A nanobody against a Lentisphaera CoA-binding domain-containing protein

The starting design was a 118-residue nanobody, modelled with its CDRs and part of its framework against a CoA-binding domain-containing protein from Lentisphaera. All structures and binding outcomes here were predicted by computer, and none was measured. Residues are numbered sequentially along each chain, without an antibody numbering scheme.

Target: MKTTLIIGATPRPSSYANKAMLELEEHGHKTLLYNPLGRAIDDRKIHTEIAQISEPVDTITLYVRPARLQPIVEELIALKPKRIIFNPGTEDADIMQSFKDSEIEALEACTLVMLRTGQY

Starting nanobody: EVQLVESGGGLVQPGGSLRLSCAASDYTLSDGINGWYRQAPGKGREFVAAIIPEGFTMYADSVKGRFTISRDNSKNTVYLQMNSLRAEDTAVYYCAAFPMDRRGLSYWGQGTQVTVSS

Structure prediction before any mutation:
């Protein structure tokens, strides 16, 4: 079980973020959901600020573009996750290096593929 | 019924190349994740490569730089180009499809043998 923080959680069923949330739960992982817009996803808790997260985080999975990620990078590093997954379209070399410099494994991967192929 | 049919396997010398094909019927490959797996005798099934509908690819570390997964939507076919083949690549190769809209569902081919031997 790997507690997973989803950056860019959304109620839209067609989004990769929503699909990954559901599949993480089906694989027995606890999900923590972050989106500054705070749109409801059924009865799930949505954090609108990183500071609201008080639980240990094993993995962060990213579904926001680098411009939206940049302001929260230091807060994410402070959570001390073991790894962070840059899903397609979220990659930024300087941001990824910041995580690597803090001894956090930074992966360019698709979380949904990792789950379906047994690589998560 | 959904069918995935692999072809292109065979006997090849070390350093050689093969291209595997997987043609799908009654299922559109671009509607989900497509993958290649392999299984050597007496071993478990091993992930090789995957491609998503948008074209992003992932590879096992053991094949990265040597193998390339691709898809031709007009032929409803996924390919595995295997270069710089080694004896340890010897296995039955399986094509897999994971529909995006059906969690937990997978389709598998019957496999094609690849043998790398001097």
């Amino acid at each position: 079980m790997k507690t997973t923080l989803i950056i860019g959680a959304t109620p839209r069923p067609s989004s990769y973020a929503n699909k990954a949330m559901l599949e993480l739960e089906e694989h027995g992982h606890k999900t923590l959901l972050y989106n500054p817009l705070g749109r409801a996803i059924d009865d799930r808790k949505i954090h609108t600020e990183i500071a609201q997260i008080s639980e240990p985080v094993d993995t962060i999975t990213l579904y926001v573009r680098p411009a939206r990620l940049q302001p929260i990078v230091e807060e994410l590093i402070a959570l001390k996750p073991k790894r962070i997954i840059f899903n397609p379209g979220t990659e930024d070399a300087d941001i990824m290096q910041s995580f690597k410099d803090s001894e956090i494994e930074a992966l360019e991967a698709c979380t949904l593929v990792m789950l379906r192929t047994g690589q998560y | 019924e959904v069918q995935l049919v692999e072809s292109g396997g065979g006997l090849v010398q070390p350093g050689g190349s093969l291209r595997l094909s997987c043609a799908a019927s009654d299922y559109t490959l671009s509607d989900g994740i497509n993958g290649w797996y392999r299984q050597a005798p007496g071993k478990g099934r091993e992930f090789v490569a995957a491609i998503i509908p948008e074209g992003f690819t992932m590879y096992a570390d053991s094949v990265k730089g040597r193998f390339t997964i691709s898809r031709d939507n007009s032929k409803n076919t996924v390919y595995l180009q295997m270069n710089s083949l080694r004896a340890e690549d010897t296995a039955v190769y399986y094509c897999a499809a994971f529909p995006m809209d059906r969690r937990g569902l997978s389709y598998w081919g019957q496999g094609t043998q690849v043998t790398v031997s001097s």

The nanobody's CDR3 lay across the target's helices. The main chain of F98, P99 and M100 hydrogen-bonded to target R116, while the M100 side chain rested against target Y16, K19 and L112. R103 stretched past target L22 and E23 to form a salt bridge with E26. From CDR1, I33 met target L112, V113 and R116.

In CDR2, E54 hydrogen-bonded to target Y16, and F56 and M58 together covered target loop residues P88, A109 and C110. Framework residues Y37 and F47 leaned on target T117. This design was the first template, the best design so far against which a round's mutations were judged.

1. I52M/R102E was predicted to be strongly deleterious. In CDR2, I52 had only grazed target Y16, P88, C110 and V113, and methionine made fuller contact with all but P88. Position 102 stayed at the margin of target R116 despite its reversed charge. These contacts did not explain the loss.

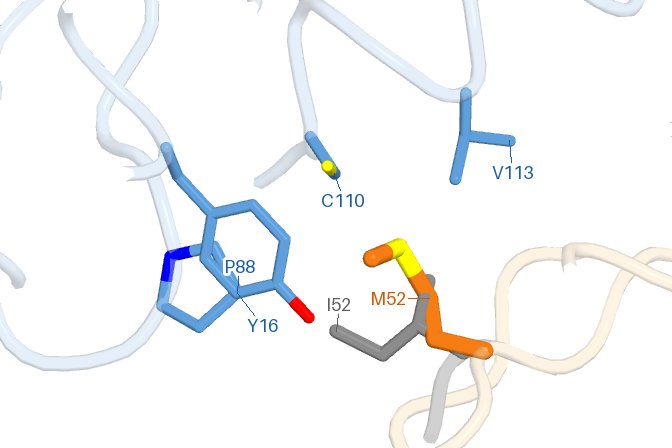
I52M beside target Y16, P88, C110 and V113, with the old side chain gray, the new one orange and target residues blue. In every panel, a dashed line is a polar contact in that particular model; only those that persist from model to model count as bonds in the text.

2. I52E/M100I was also strongly deleterious in the prediction, and the nanobody could no longer be placed reliably. Glutamate brought a charge to a largely nonpolar patch, while isoleucine put a branch next to the main chain that had bonded to target R116. Either could have been responsible.

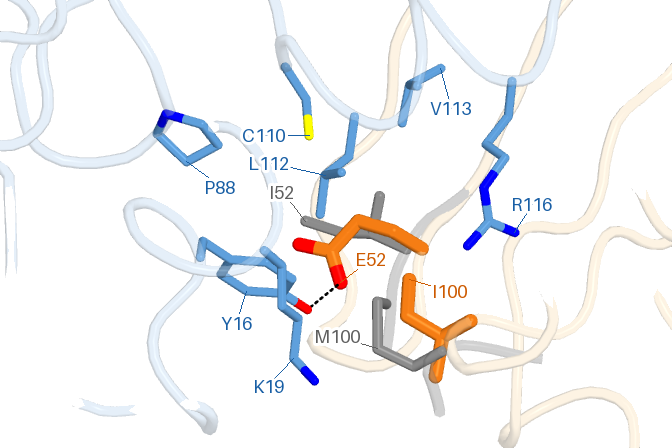
M100I and I52E with target Y16, K19, P88, C110, L112, V113 and R116.

3. For A50S/P99W, the predicted effect was strongly deleterious, with no dependable binding arrangement. Serine added a hydroxyl where A50 had skimmed target V113. Tryptophan replaced a proline whose ring may have helped shape the CDR3 backbone for bonding to target R116.

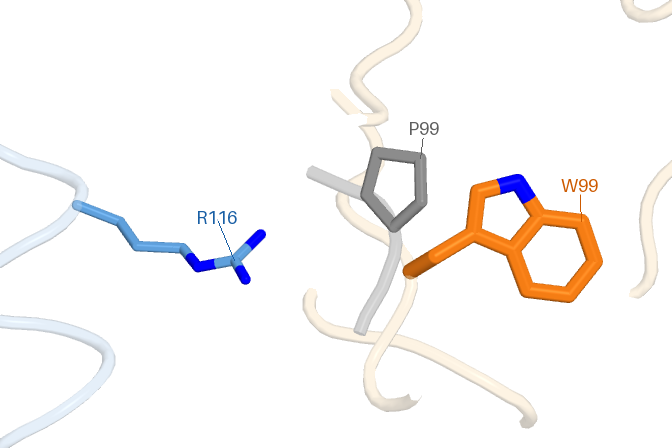
P99W near target R116.

4. P53W/P99D came out as strongly deleterious in the model, which left the orientation uncertain. P53 had lain at the edge of target Y16, and P99 had bonded to target R116 through its backbone. Removing a proline from both CDR2 and CDR3 may have loosened the loops, whatever attraction aspartate offered the arginine.

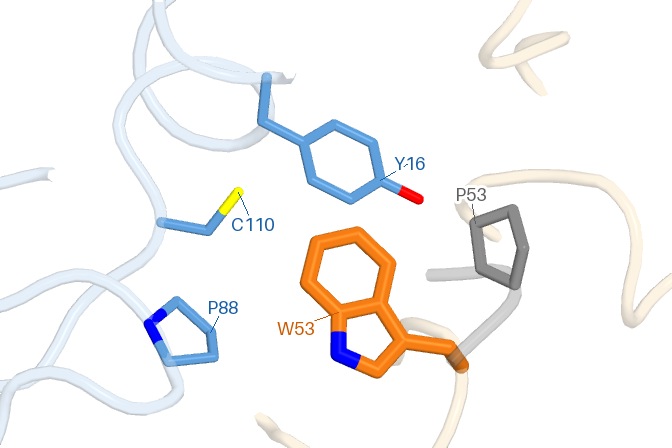
P53W with target Y16, P88 and C110.

5. I33R/P99E was predicted to be strongly deleterious, again without a trustworthy complex. Where I33 had met target L112, V113 and R116, arginine would face nonpolar side chains and a like charge. That was a plausible mismatch, although its effect could not be separated from the loss of P99.

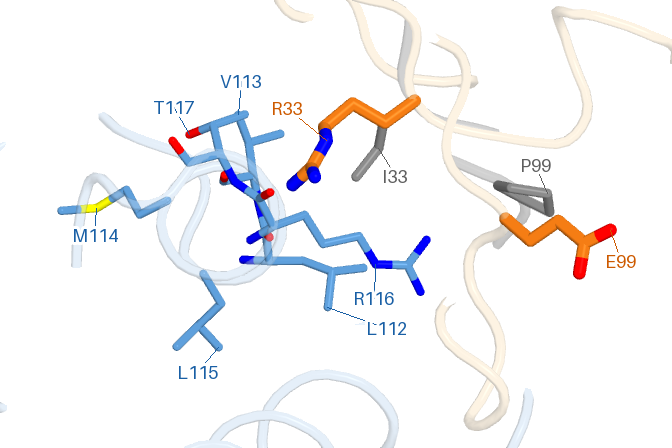
I33R and P99E near target L112, V113, R116 and T117, with the variant superimposed on the earlier design's pose.

6. The prediction for F56W/R103L was deleterious. The larger ring at 56 kept target P88 and reached G89 but left A109 and C110. Leucine at 103 touched only target E23, giving up the salt bridge to E26. The backbone bonds from F98 and M100 to target R116 also disappeared, so the disturbance spread beyond the mutated residues.

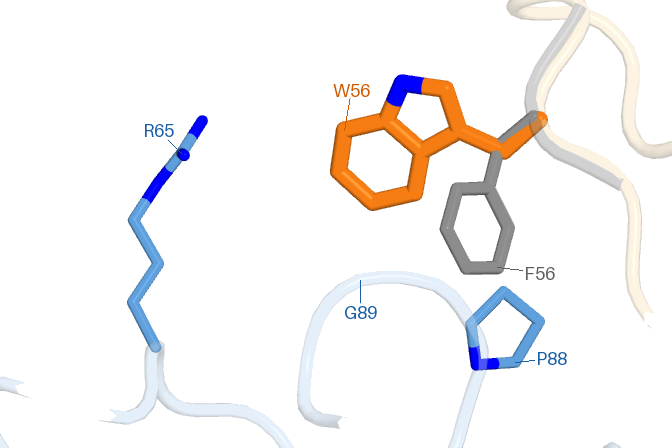
F56W with target R65, P88 and G89, the old binder superimposed on the new pose.

7. I33V/I52T was predicted to be strongly deleterious, and no convincing placement emerged. Both mutations trimmed an isoleucine near target V113, and threonine also added a hydroxyl. Modest as these changes were, together they may have left too little nonpolar surface against that helix.

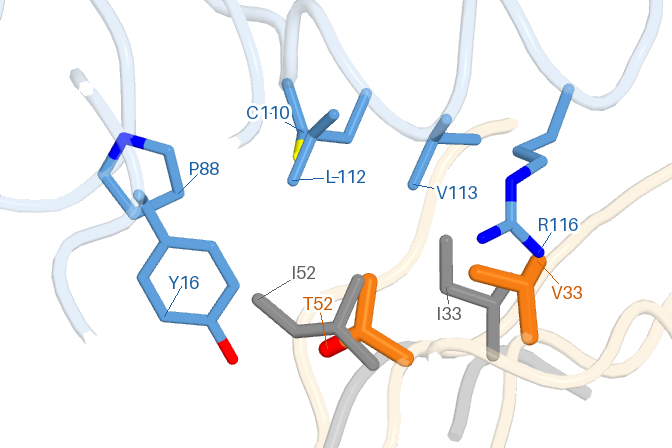
I33V and I52T with target Y16, P88, C110, L112, V113 and R116.

8. I52H/M58F was modelled as deleterious. Histidine made firmer contact with target Y16 and P88, and phenylalanine kept target A109 and C110 while trading V113 for P88. However, the nanobody's F56 lost A109 and C110, and its I33 lost target L112. The new rings appeared to gain their contacts at the expense of other residues.

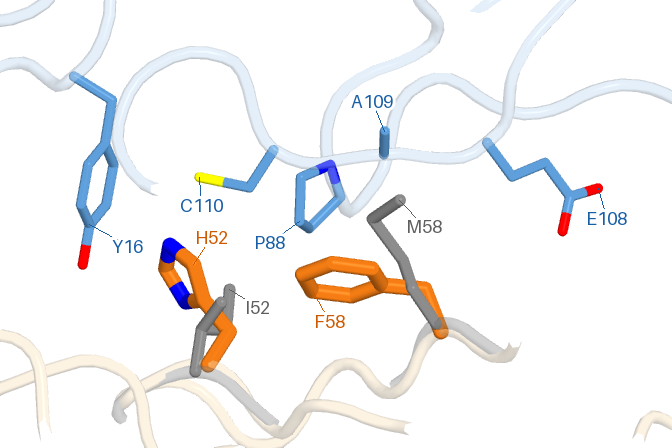
M58F and I52H with target Y16, P88, E108, A109 and C110, the old binder overlaid on the new pose.

9. With I52N/R102Y, the predicted effect was deleterious. Asparagine only brushed target C110 and V113, tyrosine stayed as peripheral to target R116 as arginine had been, and the nanobody's M100 lost target L112. An amide may have suited this nonpolar patch poorly, but the contact changes were too small to give a clear explanation.

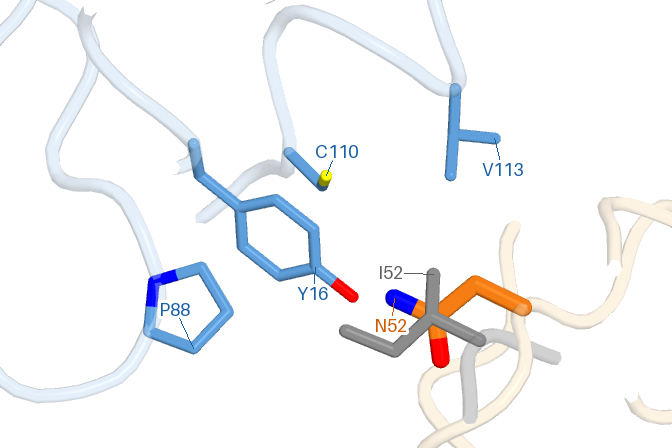
I52N beside target Y16, P88, C110 and V113.

10. F56V/R103S was predicted to be strongly deleterious. Valine retained only target P88, and serine made no lasting contact where arginine had spanned target L22, E23 and E26. The nanobody shifted, with I33 leaving target L112 and R116 and F47 leaving T117. Its gains, including a salt bridge from framework K64 to target E108, apparently did not compensate.

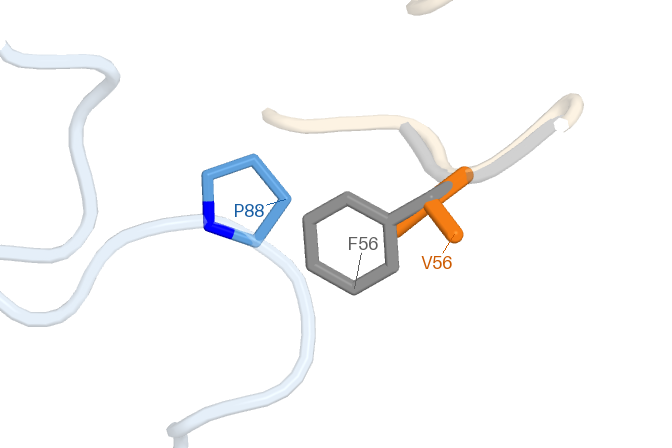
F56V beside target P88, with the old binder superimposed on the new pose.

11. M58Q/M100F was deleterious according to the model. Glutamine stayed against target A109 and V113 and added a hydrogen bond to the backbone of C110. Phenylalanine met target Y16, K19 and L112 as methionine had, but its main chain no longer bonded to R116. That loss, or the added polarity at 58, may have outweighed the new bond.

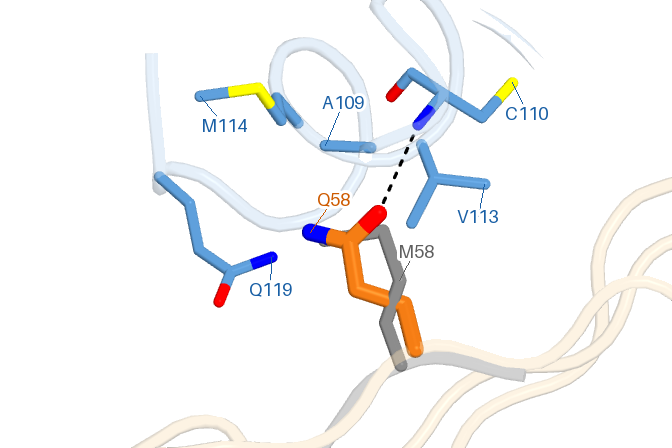
M58Q with target A109, C110, V113, M114 and Q119.

12. A deleterious effect was predicted for F56Y/P99G. Glycine preserved the backbone bond to target R116, so proline was not essential for it. Tyrosine kept target P88 but lost A109 and C110. As the nanobody moved, I52 and M58 gained target P88 and K64 paired with E108, while I33 left target R116 and F47 left T117 and Q119.

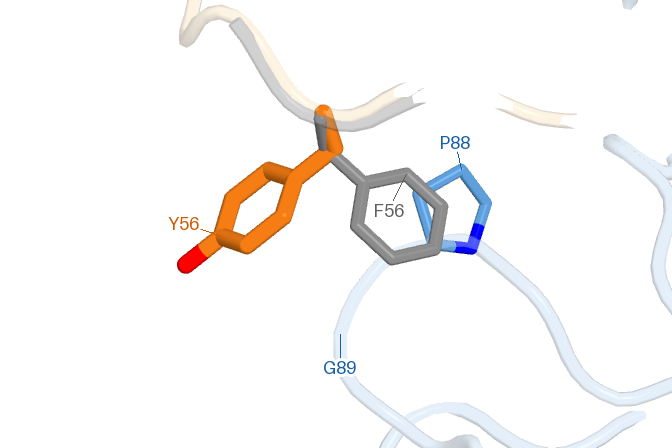
F56Y with target P88 and G89, the old binder overlaid on the new pose.

13. F98W/M100L was predicted to be beneficial and became the template. Tryptophan kept its main-chain bond to target R116, added a hydrogen bond to that residue's backbone and reached T117. Framework Y37 also gained a bond to the backbone of target T117. Leucine retained target Y16 and the main-chain bond to R116 but gave up K19 and L112. A better grip around R116 and T117 was a plausible cause, though neither mutation was tested alone.

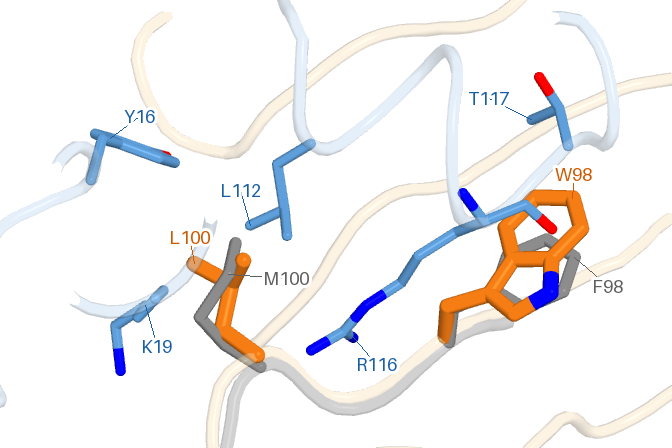
M100L and F98W with target Y16, K19, L112, R116 and T117.

14. On this template, I52S/R103S was predicted to be strongly deleterious. S52 barely reached target V113, and S103 lost the helix contacts and the salt bridge to target E26. The nanobody's M58 slid from target A109 and C110 toward M114 and Q119, and W98 lost its bond to the backbone of R116. As in rounds 6 and 10, replacing R103 accompanied wider rearrangement, suggesting that it helped hold the nanobody in position.

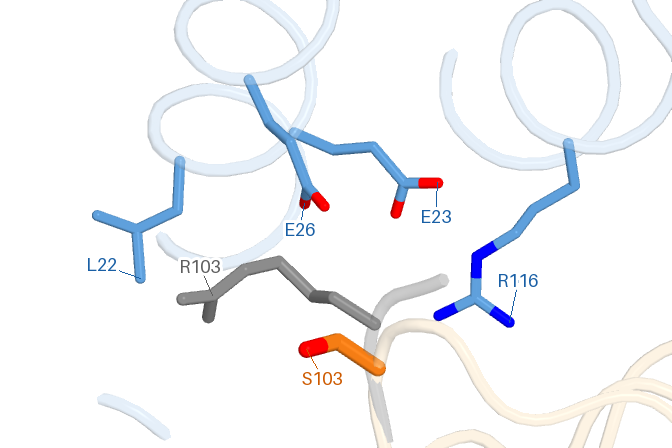
R103S with target L22, E23, E26 and R116.

15. P99V/L100P gave a strongly deleterious prediction and no reliable complex. Both original residues had bonded to target R116 through their main chain, and L100 had touched Y16. Moving the proline one position along probably reshaped this stretch of CDR3.

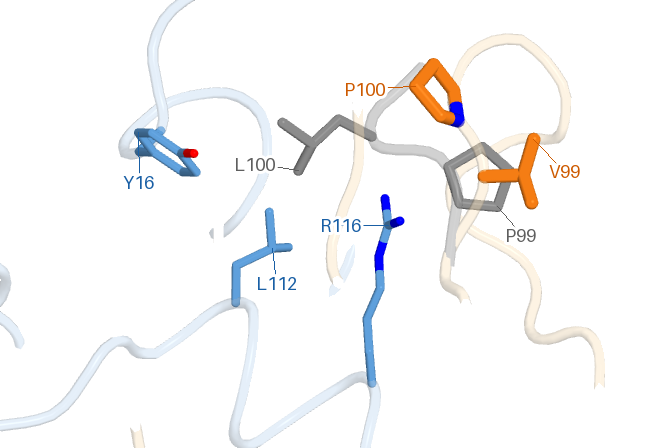
L100P and P99V near target Y16, L112 and R116, with the variant superimposed on the earlier design's pose.

16. The model predicted A50M/L105S to be beneficial, and both mutations were carried forward. Where alanine had hardly reached target V113, methionine lay against both V113 and C110. Position 105, previously without a stable contact, bonded to target R116 through its backbone. The nanobody shifted so that I52, F56 and M58 gained target P88, G89 and N87, respectively, while I33 left R116 and Y37 left T117. Filling the nonpolar gap and freeing the CDR3 backbone may both have contributed.

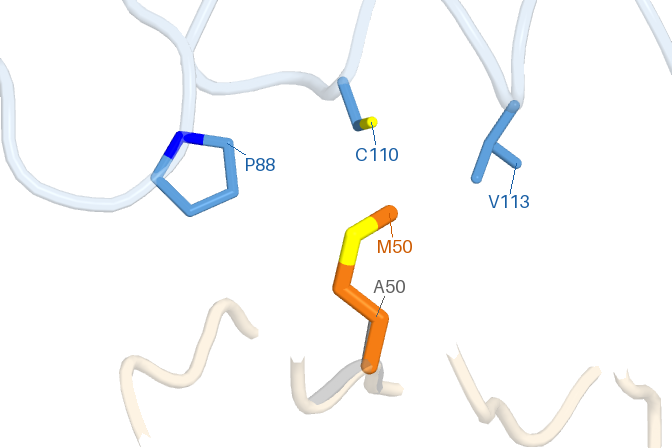
A50M with target P88, C110 and V113, the old binder superimposed on the new pose.

17. W98F/G104D was predicted to be beneficial and gave the next template. The restored phenylalanine met target V113, R116 and T117 just as tryptophan had in the shifted pose. Glycine had only skirted target E23 and R116, whereas aspartate lay against H27 and hydrogen-bonded to it, with a main-chain bond to E23. These additions pointed to D104 as the likelier source of the gain, despite its charge lying near E23 and the nanobody's I33 losing target L112.

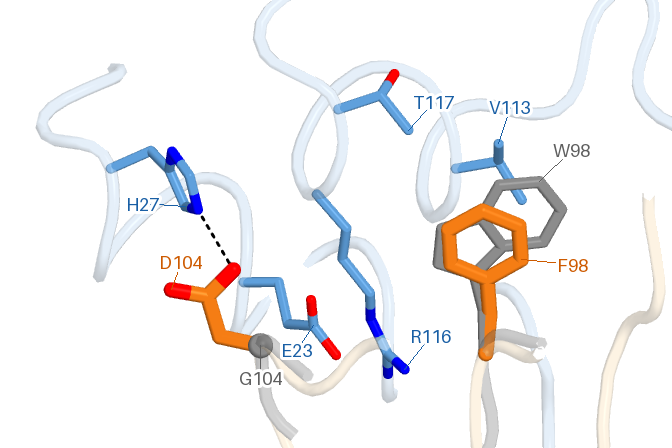
W98F and G104D with target E23, H27, V113, R116 and T117.

18. E54Q/P99E was deleterious in the prediction, so the template stood. Glutamine kept the contact and hydrogen bond with target Y16, and glutamate kept the backbone bond to R116. The nanobody's D104 now also lay near target E26, adding possible repulsion, but the contacts otherwise offered little explanation.

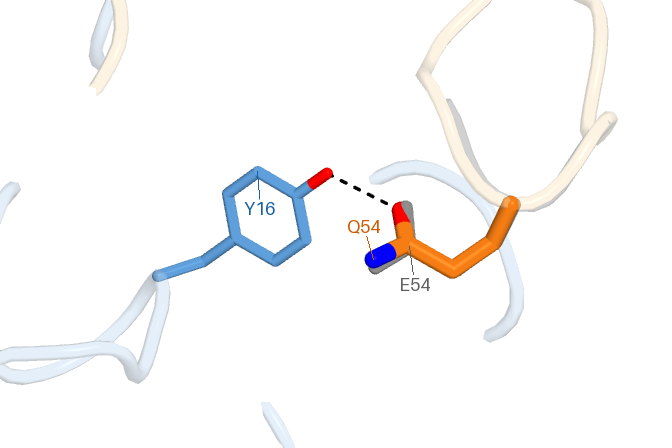
E54Q beside target Y16.

The best design was the template from round 17, carrying A50M/M100L/G104D/L105S, with position 98 back at phenylalanine. Its predicted binding was far better than that of the start, and its interface was modelled with confidence.

Final nanobody: EVQLVESGGGLVQPGGSLRLSCAASDYTLSDGINGWYRQAPGKGREFVAMIIPEGFTMYADSVKGRFTISRDNSKNTVYLQMNSLRAEDTAVYYCAAFPLDRRDSSYWGQGTQVTVSS

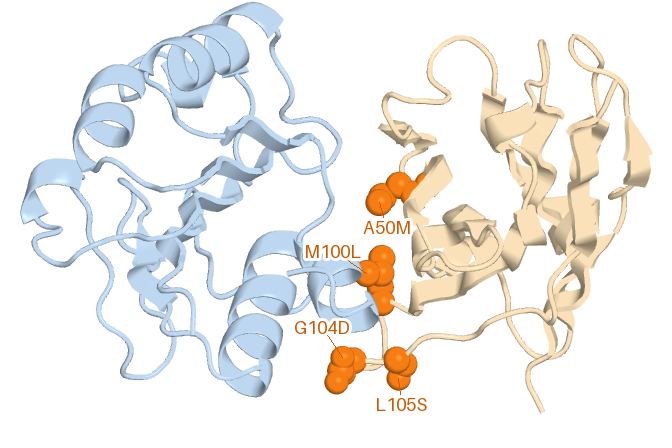
The whole final complex, with the target pale blue, the binder pale orange and side chains that differ from the start shown as orange spheres.

The predictions favored a CDR3 that offered main-chain hydrogen bonds to target R116, in the end from P99, R102 and S105, with an aromatic residue at 98 against target V113, R116 and T117. Leucine at 100 suited target Y16 and K19. Along the neighboring helical surface, the favored residues were a long, positive R103 reaching target E26 and a short, polar D104 bonding to H27.

Around target P88, C110 and V113, the predictions favored nonpolar side chains: I33, M50, I52, F56 and M58. At the margins, E54 hydrogen-bonded to target Y16, K64 paired with target E108 and the nanobody's W108 rested on target T117.

The predictions argued against replacing I33, I52, F56, M58, P99 or R103, and against isoleucine, phenylalanine or proline at 100. Because mutations always came in pairs, these cautions rested on combinations and did not establish the cost of any single change. Extra contact at a mutated position was not sufficient, and was often accompanied by losses elsewhere in the interface.